The starting design is a nanobody of 114 residues, set against an SCP2 domain-containing protein from Paracoccaceae, possibly one domain of the full protein.

Target sequence: MQVDATKDFKRSREKVLAKFRSPERIEEVLRRMSIEATRIAEPPQPAWDCAIHWRDAPRNFRAVMTETVPHETIVLNITSDLATIVITCEFYDLPDDGCQVNATADITAKSMMMTMALQSMRLVKGKASDRLKRMITLIGQP

Starting nanobody: DVQLQESGGGLVQAGGSLRLSCAASGSIDSLNIVGWWRQAPGKEREFVARILSKTKIRLADSVKGRFTISIDSAENTLALQMNRLKPEDTAVYYCFAIGENVYWGQGTQVTVSS

Here is the predicted structure of the unmutated complex.
């Protein structure tokens, strides 16, 4: 299952990248999105143990962030017992000193039950795209 | 936990070729990102190449057309084919992988003499 989001910023690519490289900014955004995060590794490859609460139960996952292509691509690799999510953020220059962030989330199930659940979730794909766009917007803004 | 071990480094004359291999202790196909970085003496590590989701290849501009990155699933290895080597390619080459954590190999020396 693949989910996409795009956000244009009126700020240079380097200023937007600086926000994405900041583990403090990432942690602030995760808190605003109701994701608990504990930093377990420092830059240049920061990582977090994360939790969300769903129906009175925590769901745990690990996130690892890596700038896999310098100045061009940052990847957030998210691993849980149910699925892997690879979020690829590509950074492009725009006219007038702007920046476009193009985010693609690739979701891979770890079980047949989760595979069938993802196939039935086509109707919620728009909500996942909106949440991805909100995340990249909150990270990249001033 | 994944352990990575590089091999295939050595001394080669400019214009020559080397093939680096990286063996993984677990299935390399279970890793979402695999690749190579290098570090020349007195410099910071620099990106060389990576494969994302087994299909999306990116190479540094300085090595495009000369280097090829690939996964050999049968051998459970990541490979870097280095052709038309130049003295500026001299570095310690590190295998890296990303799964639950970031994993690094110990490095293999590549020396390109003029």
């Amino acid at each position: 299952m693949q989910v996409d989001a795009t956000k244009d910023f009126k700020r240079s690519r380097e200023k937007v990248l600086a926000k994405f490289r900041s583990p403090e900014r990432i942690e602030e955004v995760l808190r605003r999105m109701s994701i608990e995060a504990t930093r377990i590794a420092e830059p240049p490859q920061p990582a977090w143990d994360c939790a969300i609460h769903w129906r009175d139960a925590p769901r745990n996952f690990r996130a690892v962030m890596t700038e896999t292509v310098p100045h061009e691509t940052i990847v957030l690799n998210i691993t849980s017992d149910l699925a892997t999510i690879v979020i690829t953020c590509e950074f492009y220059d725009l006219p007038d000193d702007g920046c476009q962030v193009n985010a693609t989330a690739d979701i891979t199930a770890k079980s047949m039950m989760m595979t069938m659940a993802l196939q039935s979730m086509r109707l919620v794909k728009g909500k996942a795209s909106d949440r991805l766009k909100r995340m990249i917007t909150l990270i990249g803004q001033p | 936990d994944v352990q990575l071990q590089e091999s295939g480094g050595g001394l080669v004359q400019a214009g020559g070729s080397l093939r680096l291999s990286c063996a993984a202790s677990g299935s390399i196909d279970s890793l979402n990102i695999v690749g190579w970085w290098r570090q020349a003496p007195g410099k910071e590590r620099e990106f060389v190449a990576r494969i994302l989701s087994k299909t999306k290849i990116r190479l540094a501009d300085s090595v495009k057309g000369r280097f090829t990155i690939s996964i050999d699933s049968a051998e459970n290895t990541l490979a870097l084919q280095m052709n038309r080597l130049k003295p500026e390619d001299t570095a310690v080459y590190y295998c890296f992988a990303i799964g639950e954590n970031v994993y690094w190999g110990q490095g293999t020396q590549v020396t390109v003499s003029s």

Residues are numbered sequentially along each chain, not by an antibody scheme. All structures here are predicted, and the effect of each edit is inferred from the computed interface rather than measured.

The nanobody lies mainly across the target's β-strands. In CDR1, N32 hydrogen-bonds to target N77 and rests against it and V86, while I33 meets target T68 and V75. Framework residue F47 covers target T68, V69 and P70. In CDR2, L52 sits on target T88, K56 forms a salt bridge with target D106, and R58 lies along target V69 while pairing with E72 and E90.

In CDR3, I98 packs against target T66 and N77, and the backbone of G99 hydrogen-bonds to that same asparagine. Binder E100 touches target T79, binder N101 hydrogen-bonds to target R62, and binder V102 leans on target Q45.

Each candidate is made from, and compared with, the best design so far, called the template.

## Candidate 1: K56R

With K56R in CDR2, the nanobody is predicted to bind worse. Lysine pairs with target D106, and arginine keeps the positive charge, but this candidate has no reliable pose in which to check the pairing. The contacts leave the drop unexplained, and the starting design remains the template.

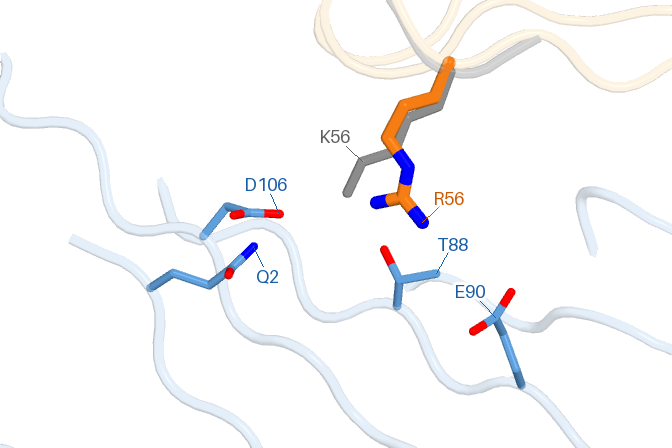
K56R laid onto the template's pose near target T88, E90 and D106, with the old side chain gray, the new one orange and target residues blue. Throughout, dashed lines are the polar contacts of just the one model drawn; the text goes by what most predictions agree on, which may be fewer bonds.

## Candidate 2: I33V/K56R

I33V/K56R ranks better. Valine, one carbon smaller than isoleucine, keeps the contact with target T68 and gives up V75. Binder R56 bridges to target D106 as lysine did, and binder R50 now rests on target V69.

Since K56R alone ranks worse, the comparison points to I33V, at least alongside R56. A smaller side chain may let CDR1 settle closer to the strands. Both edits enter the template.

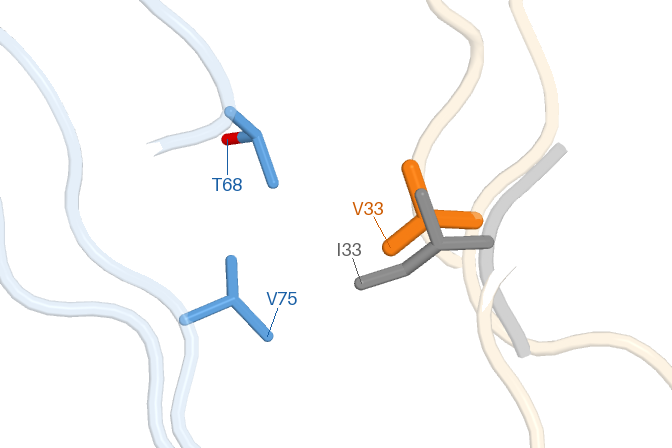
I33V beside target T68 and V75.

## Candidate 3: I98V/V102E

Predicted binding is far weaker with the CDR3 edits I98V/V102E. In the template, I98 lies on target T66 and N77, and V102 on target Q45, but the candidate cannot be placed with confidence. One edit trims a hydrophobic side chain, while the other puts a charge at a packing position, where shedding water could be costly. This pair alone cannot separate the two, and it is dropped.

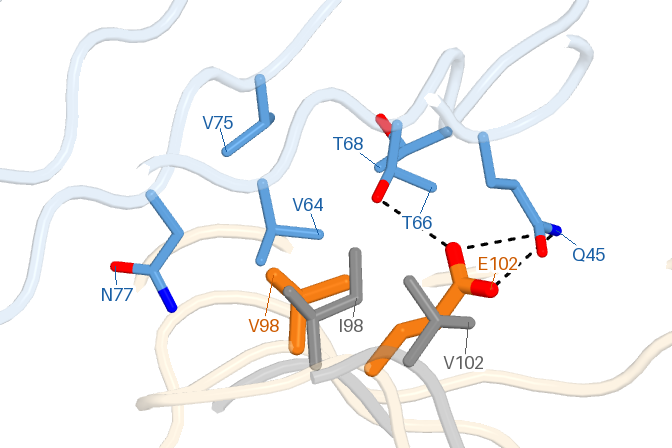
I98V/V102E with target Q45, V64, T66, T68, V75 and N77.

## Candidate 4: I98V/E100P

I98V/E100P gives a better predicted binder. V98 retains the contacts with target T66 and N77, and P100 touches target T79 as glutamate did. Proline removes a charge and restricts the backbone, which may steady CDR3, though neither edit is isolated.

Binder R56 loses its salt bridge to target D106, so that pairing appears dispensable. Valine is also evidently acceptable at 98, which casts suspicion on V102E in the previous candidate. This design becomes the template.

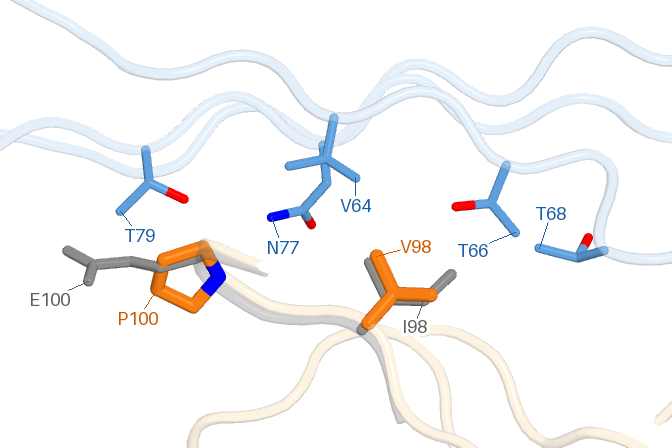
I98V/E100P with target V64, T66, T68, N77 and T79.

## Candidate 5: N32T/R50S

Predicted affinity falls with N32T/R50S. T32 still meets target V86 but lacks the asparagine's hydrogen bond and packing with target N77. In CDR2, the short S50 hardly reaches target V69, where arginine made proper contact. Binder R58 picks up a salt bridge to target E90, while binder N101 loses its hydrogen bond to target R62. Changes this widespread suggest that the whole nanobody shifts. The template stays as it is.

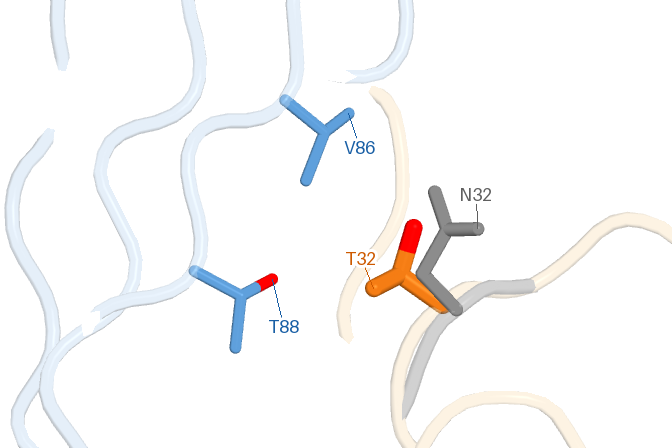
N32T near target V86 and T88, with the template laid onto the new pose.

## Candidate 6: N32T

N32T on its own is predicted to bind better. With R50 in place, threonine's hydroxyl can serve where the amide did: the hydrogen bond to target N77 survives, as does the packing on N77 and V86. Binder L52 gains contact with target V75, while binder V98 loses touch with target N77 and binder W104 loses a hydrogen bond to target Q45.

These exchanges do not clearly explain the gain, although threonine's methyl group may suit the neighboring valine. The comparison does implicate R50S in the previous loss. N32T is carried forward.

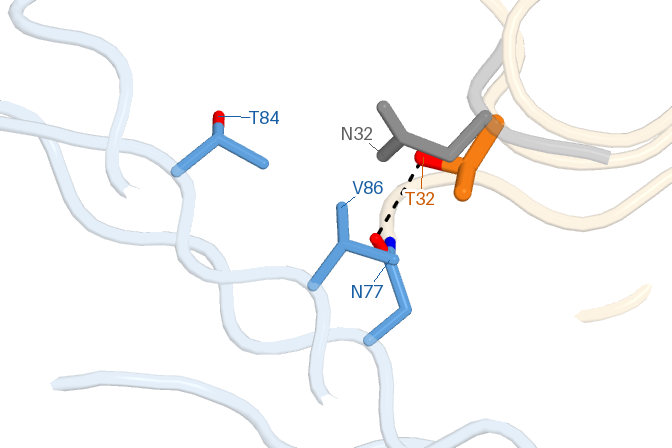
N32T beside target N77, T84 and V86.

## Candidate 7: R58K/V98F

R58K/V98F ranks far worse. The template's R58 lies on target V69 and pairs with E72, and its V98 sits on target T66. No trustworthy pose emerges to show what replaces those contacts. Lysine preserves the charge whereas phenylalanine adds considerable bulk, making V98F the more plausible cause, but the pair cannot establish that. Neither edit is kept.

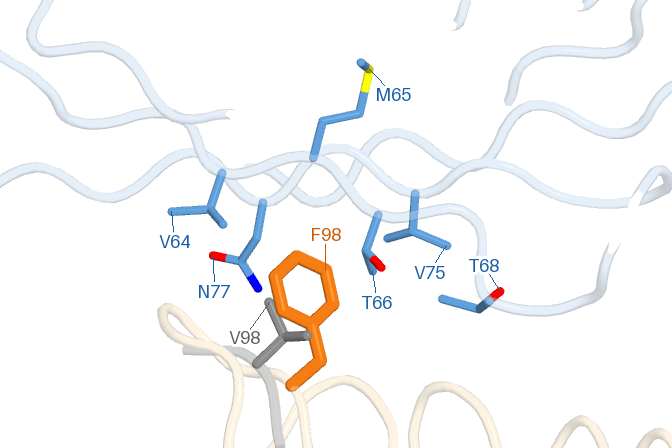
V98F with target V64, M65, T66, T68, V75 and N77.

## Candidate 8: V98F

V98F alone is a far poorer predicted binder, so it needs no second edit to do damage. Again the pose is uncertain. Both isoleucine and valine fit against target T66, which suggests room for a compact, branched side chain but not for a rigid aromatic ring. The template keeps V98.

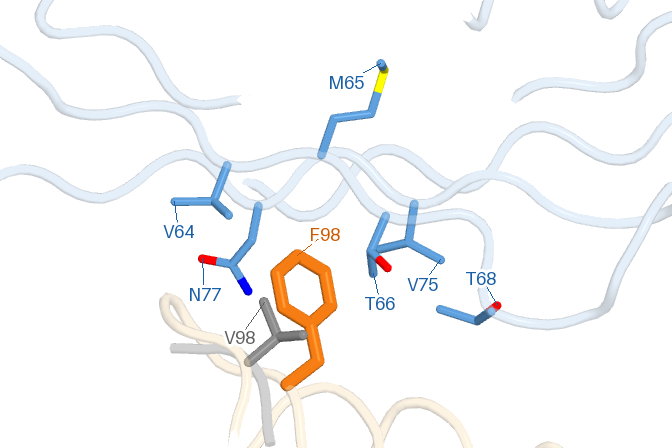
V98F among target V64, M65, T66, T68, V75 and N77.

## Candidate 9: V98F/N101R

With V98F/N101R, predicted affinity falls steeply, and there is no dependable pose. Binder N101 hydrogen-bonds to target R62 in the template, so an arginine here could bring two positive charges together. Because V98F is already damaging, however, all we learn about N101R is that it does not rescue it. Both are discarded.

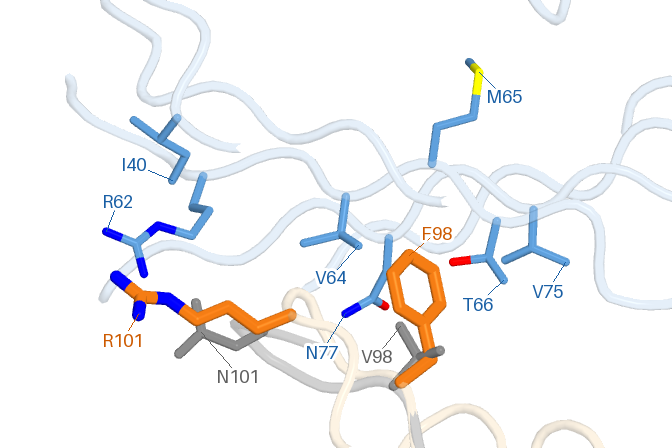
V98F/N101R laid onto the template's pose, with target I40, R62, V64, M65, T66, V75 and N77.

## Candidate 10: L52Q

The CDR2 edit L52Q is predicted to bind far worse. Leucine packs against target V75 and T88. Glutamine exchanges that packing for a hydrogen bond to T88, and binder T32 also loses its packing on target N77. The likely lesson is that this patch needs nonpolar cover: a polar group must give up its bonds to water, so a new hydrogen bond may gain little. L52 stays.

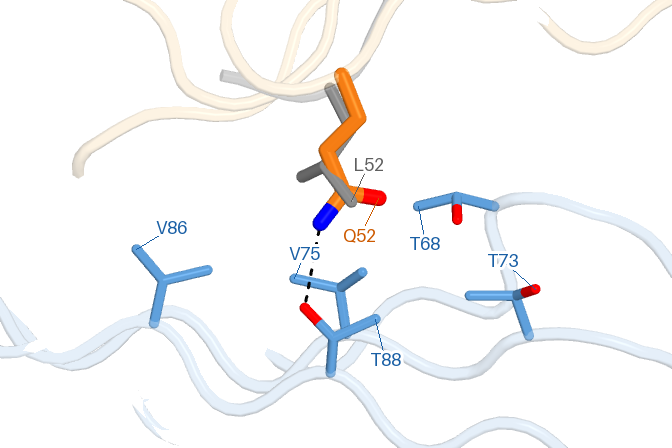
L52Q with target T68, T73, V75, V86 and T88.

## Candidate 11: R58K

R58K leaves predicted binding about the same. Like arginine, lysine lays its hydrocarbon stem on target V69 and forms a salt bridge with target E72. Either long, positive side chain seems to serve, which supports blaming V98F in candidate 7. With nothing gained, the template retains R58.

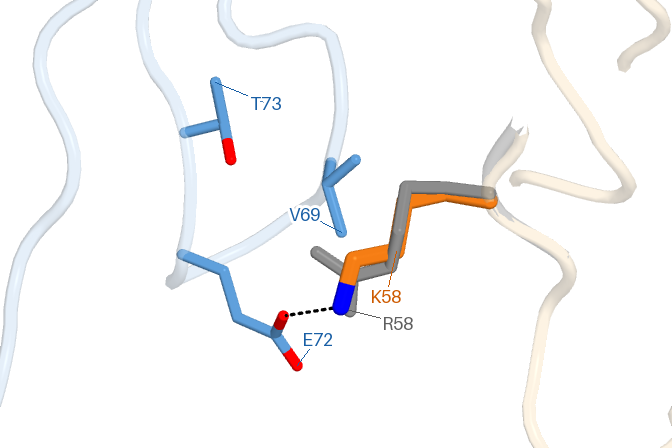
R58K beside target V69, E72 and T73.

## Candidate 12: L52Q/V98F

L52Q/V98F ranks far below the template. It alters both the leucine on target V75 and T88 and the valine on target T66, and the nanobody finds no convincing placement. Each edit is strongly unfavorable alone, and neither compensates for the other. The template is unchanged.

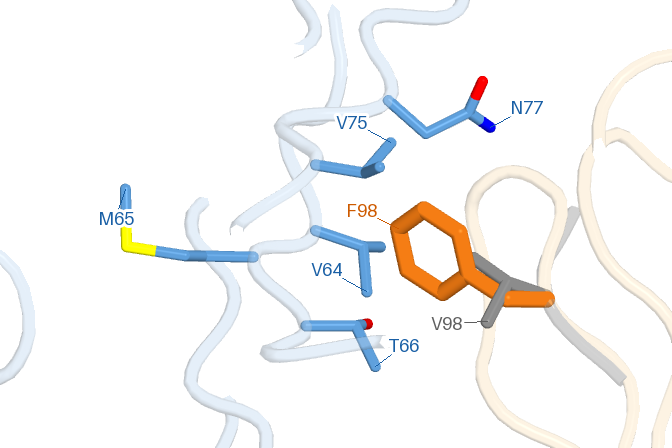
V98F laid onto the template's pose, with target V64, M65, T66, V75 and N77.

## Candidate 13: R50S/V98F

Predicted binding is much weaker with R50S/V98F. Here there is a pose to inspect, and F98 spreads over target V64, M65, T66, V75 and N77. Meanwhile S50 only grazes target T68 and V69, on which arginine rested.

Binder R58 gains a salt bridge to target E90, but binder L52 leaves target V75, binder F96 leaves target T66, and the backbone of binder G99 loses its hydrogen bond to target N77. The ring may be propping CDR3 away from the strands, though R50S could contribute. More contact at one residue need not improve the whole interface, and neither edit is adopted.

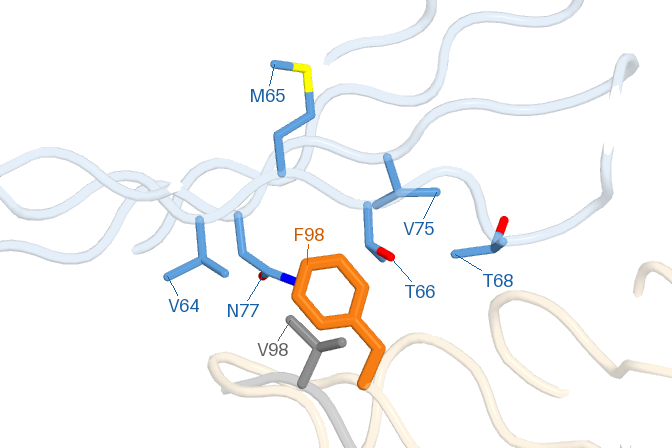
V98F with target V64, M65, T66, T68, V75 and N77.

## Candidate 14: R50K

R50K makes a far poorer predicted binder. Arginine packs on target T68 and V69, while the lysine variant yields no reliable pose. Charge alone is evidently insufficient, and arginine's reach and flat guanidinium group may be what matter. The same swap is neutral at 58, so whether an edit is conservative depends on its site. R50 remains.

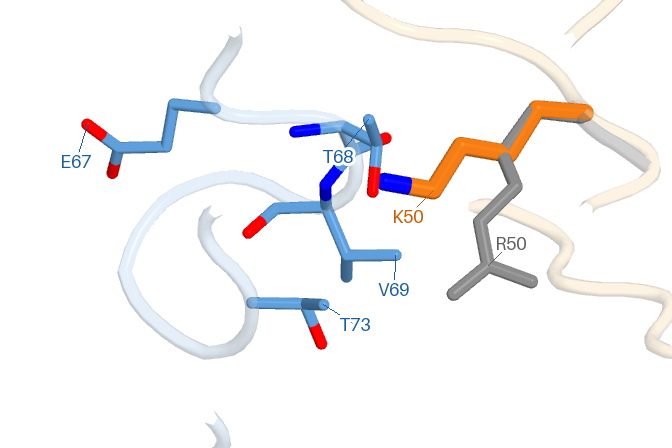
R50K laid onto the template's pose, near target E67, T68, V69 and T73.

## Candidate 15: V98F/P100D

Predicted affinity drops sharply with V98F/P100D. The template's P100 only brushes target R62, V64, N77 and T79. Aspartate could in principle pair with that arginine, but no credible pose shows it doing so. The ring replacing V98 over target T66 is enough to account for the loss, leaving the effect of P100D unknown. Neither is carried forward.

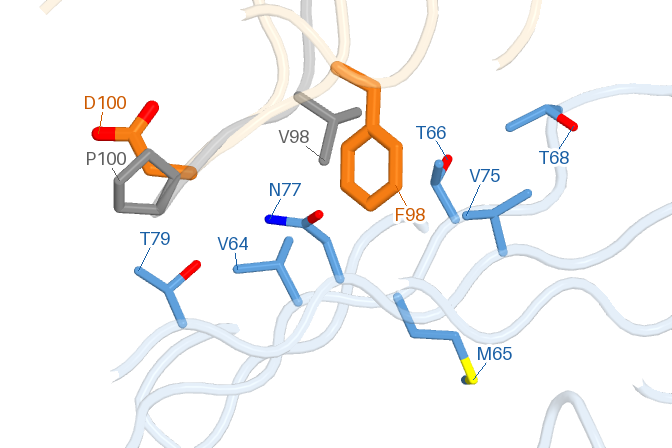
V98F/P100D with target V64, M65, T66, T68, V75, N77 and T79.

## Candidate 16: L52Y/R58P

L52Y/R58P ranks far worse, and its placement is unresolved. Tyrosine may be too large for leucine's spot on target V75 and T88. Proline cannot reproduce arginine's salt bridge to target E72, and may distort the binder's backbone. Either could be responsible, and the template stands.

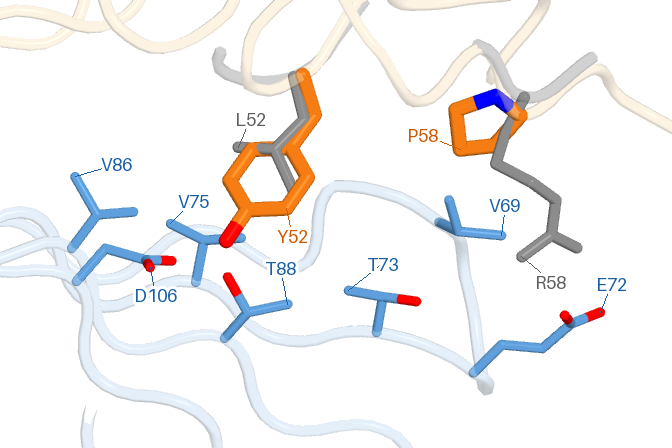
L52Y/R58P laid onto the template's pose, with target V69, E72, T73, V75, V86, T88 and D106.

## The resulting design

The best design is candidate 6, carrying N32T/I33V/K56R/I98V/E100P. It is predicted to bind far better than the starting nanobody, and its modelled interface is confident.

Final nanobody: DVQLQESGGGLVQAGGSLRLSCAASGSIDSLTVVGWWRQAPGKEREFVARILSKTRIRLADSVKGRFTISIDSAENTLALQMNRLKPEDTAVYYCFAVGPNVYWGQGTQVTVSS

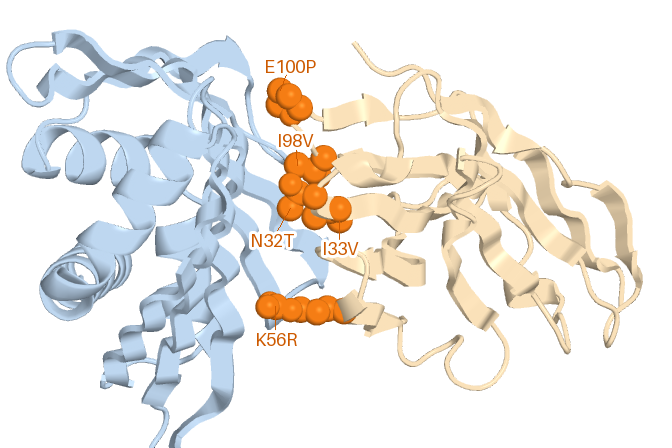
The final complex, with the target pale blue, the binder pale orange and side chains that differ from the start as orange spheres.

## What this target wants

The predictions favor compact side chains against the target's strands: threonine at binder position 32 for target N77 and V86, valine at 33 for target T68, and valine at 98 for target T66. They favor nonpolar leucine at 52 over target V75 and T88, arginine specifically at 50 over target T68 and V69, and either arginine or lysine at 58 to reach target E72. Proline is accommodated at 100, and the salt bridge from 56 appears optional.

Around this core, binder W37 and F47 cover target P70, and binder F96 rests on target T66. Binder G99 and N101 hydrogen-bond to target N77 and R62 respectively, and binder V102 meets target Q45. These contacts belong to the final model, though none is tested by a single edit.

The predictions argue against phenylalanine at 98, glutamine at 52, and lysine or serine at 50. Less certainly, they disfavor a negative charge at 102 and the pairing of tyrosine at 52 with proline at 58.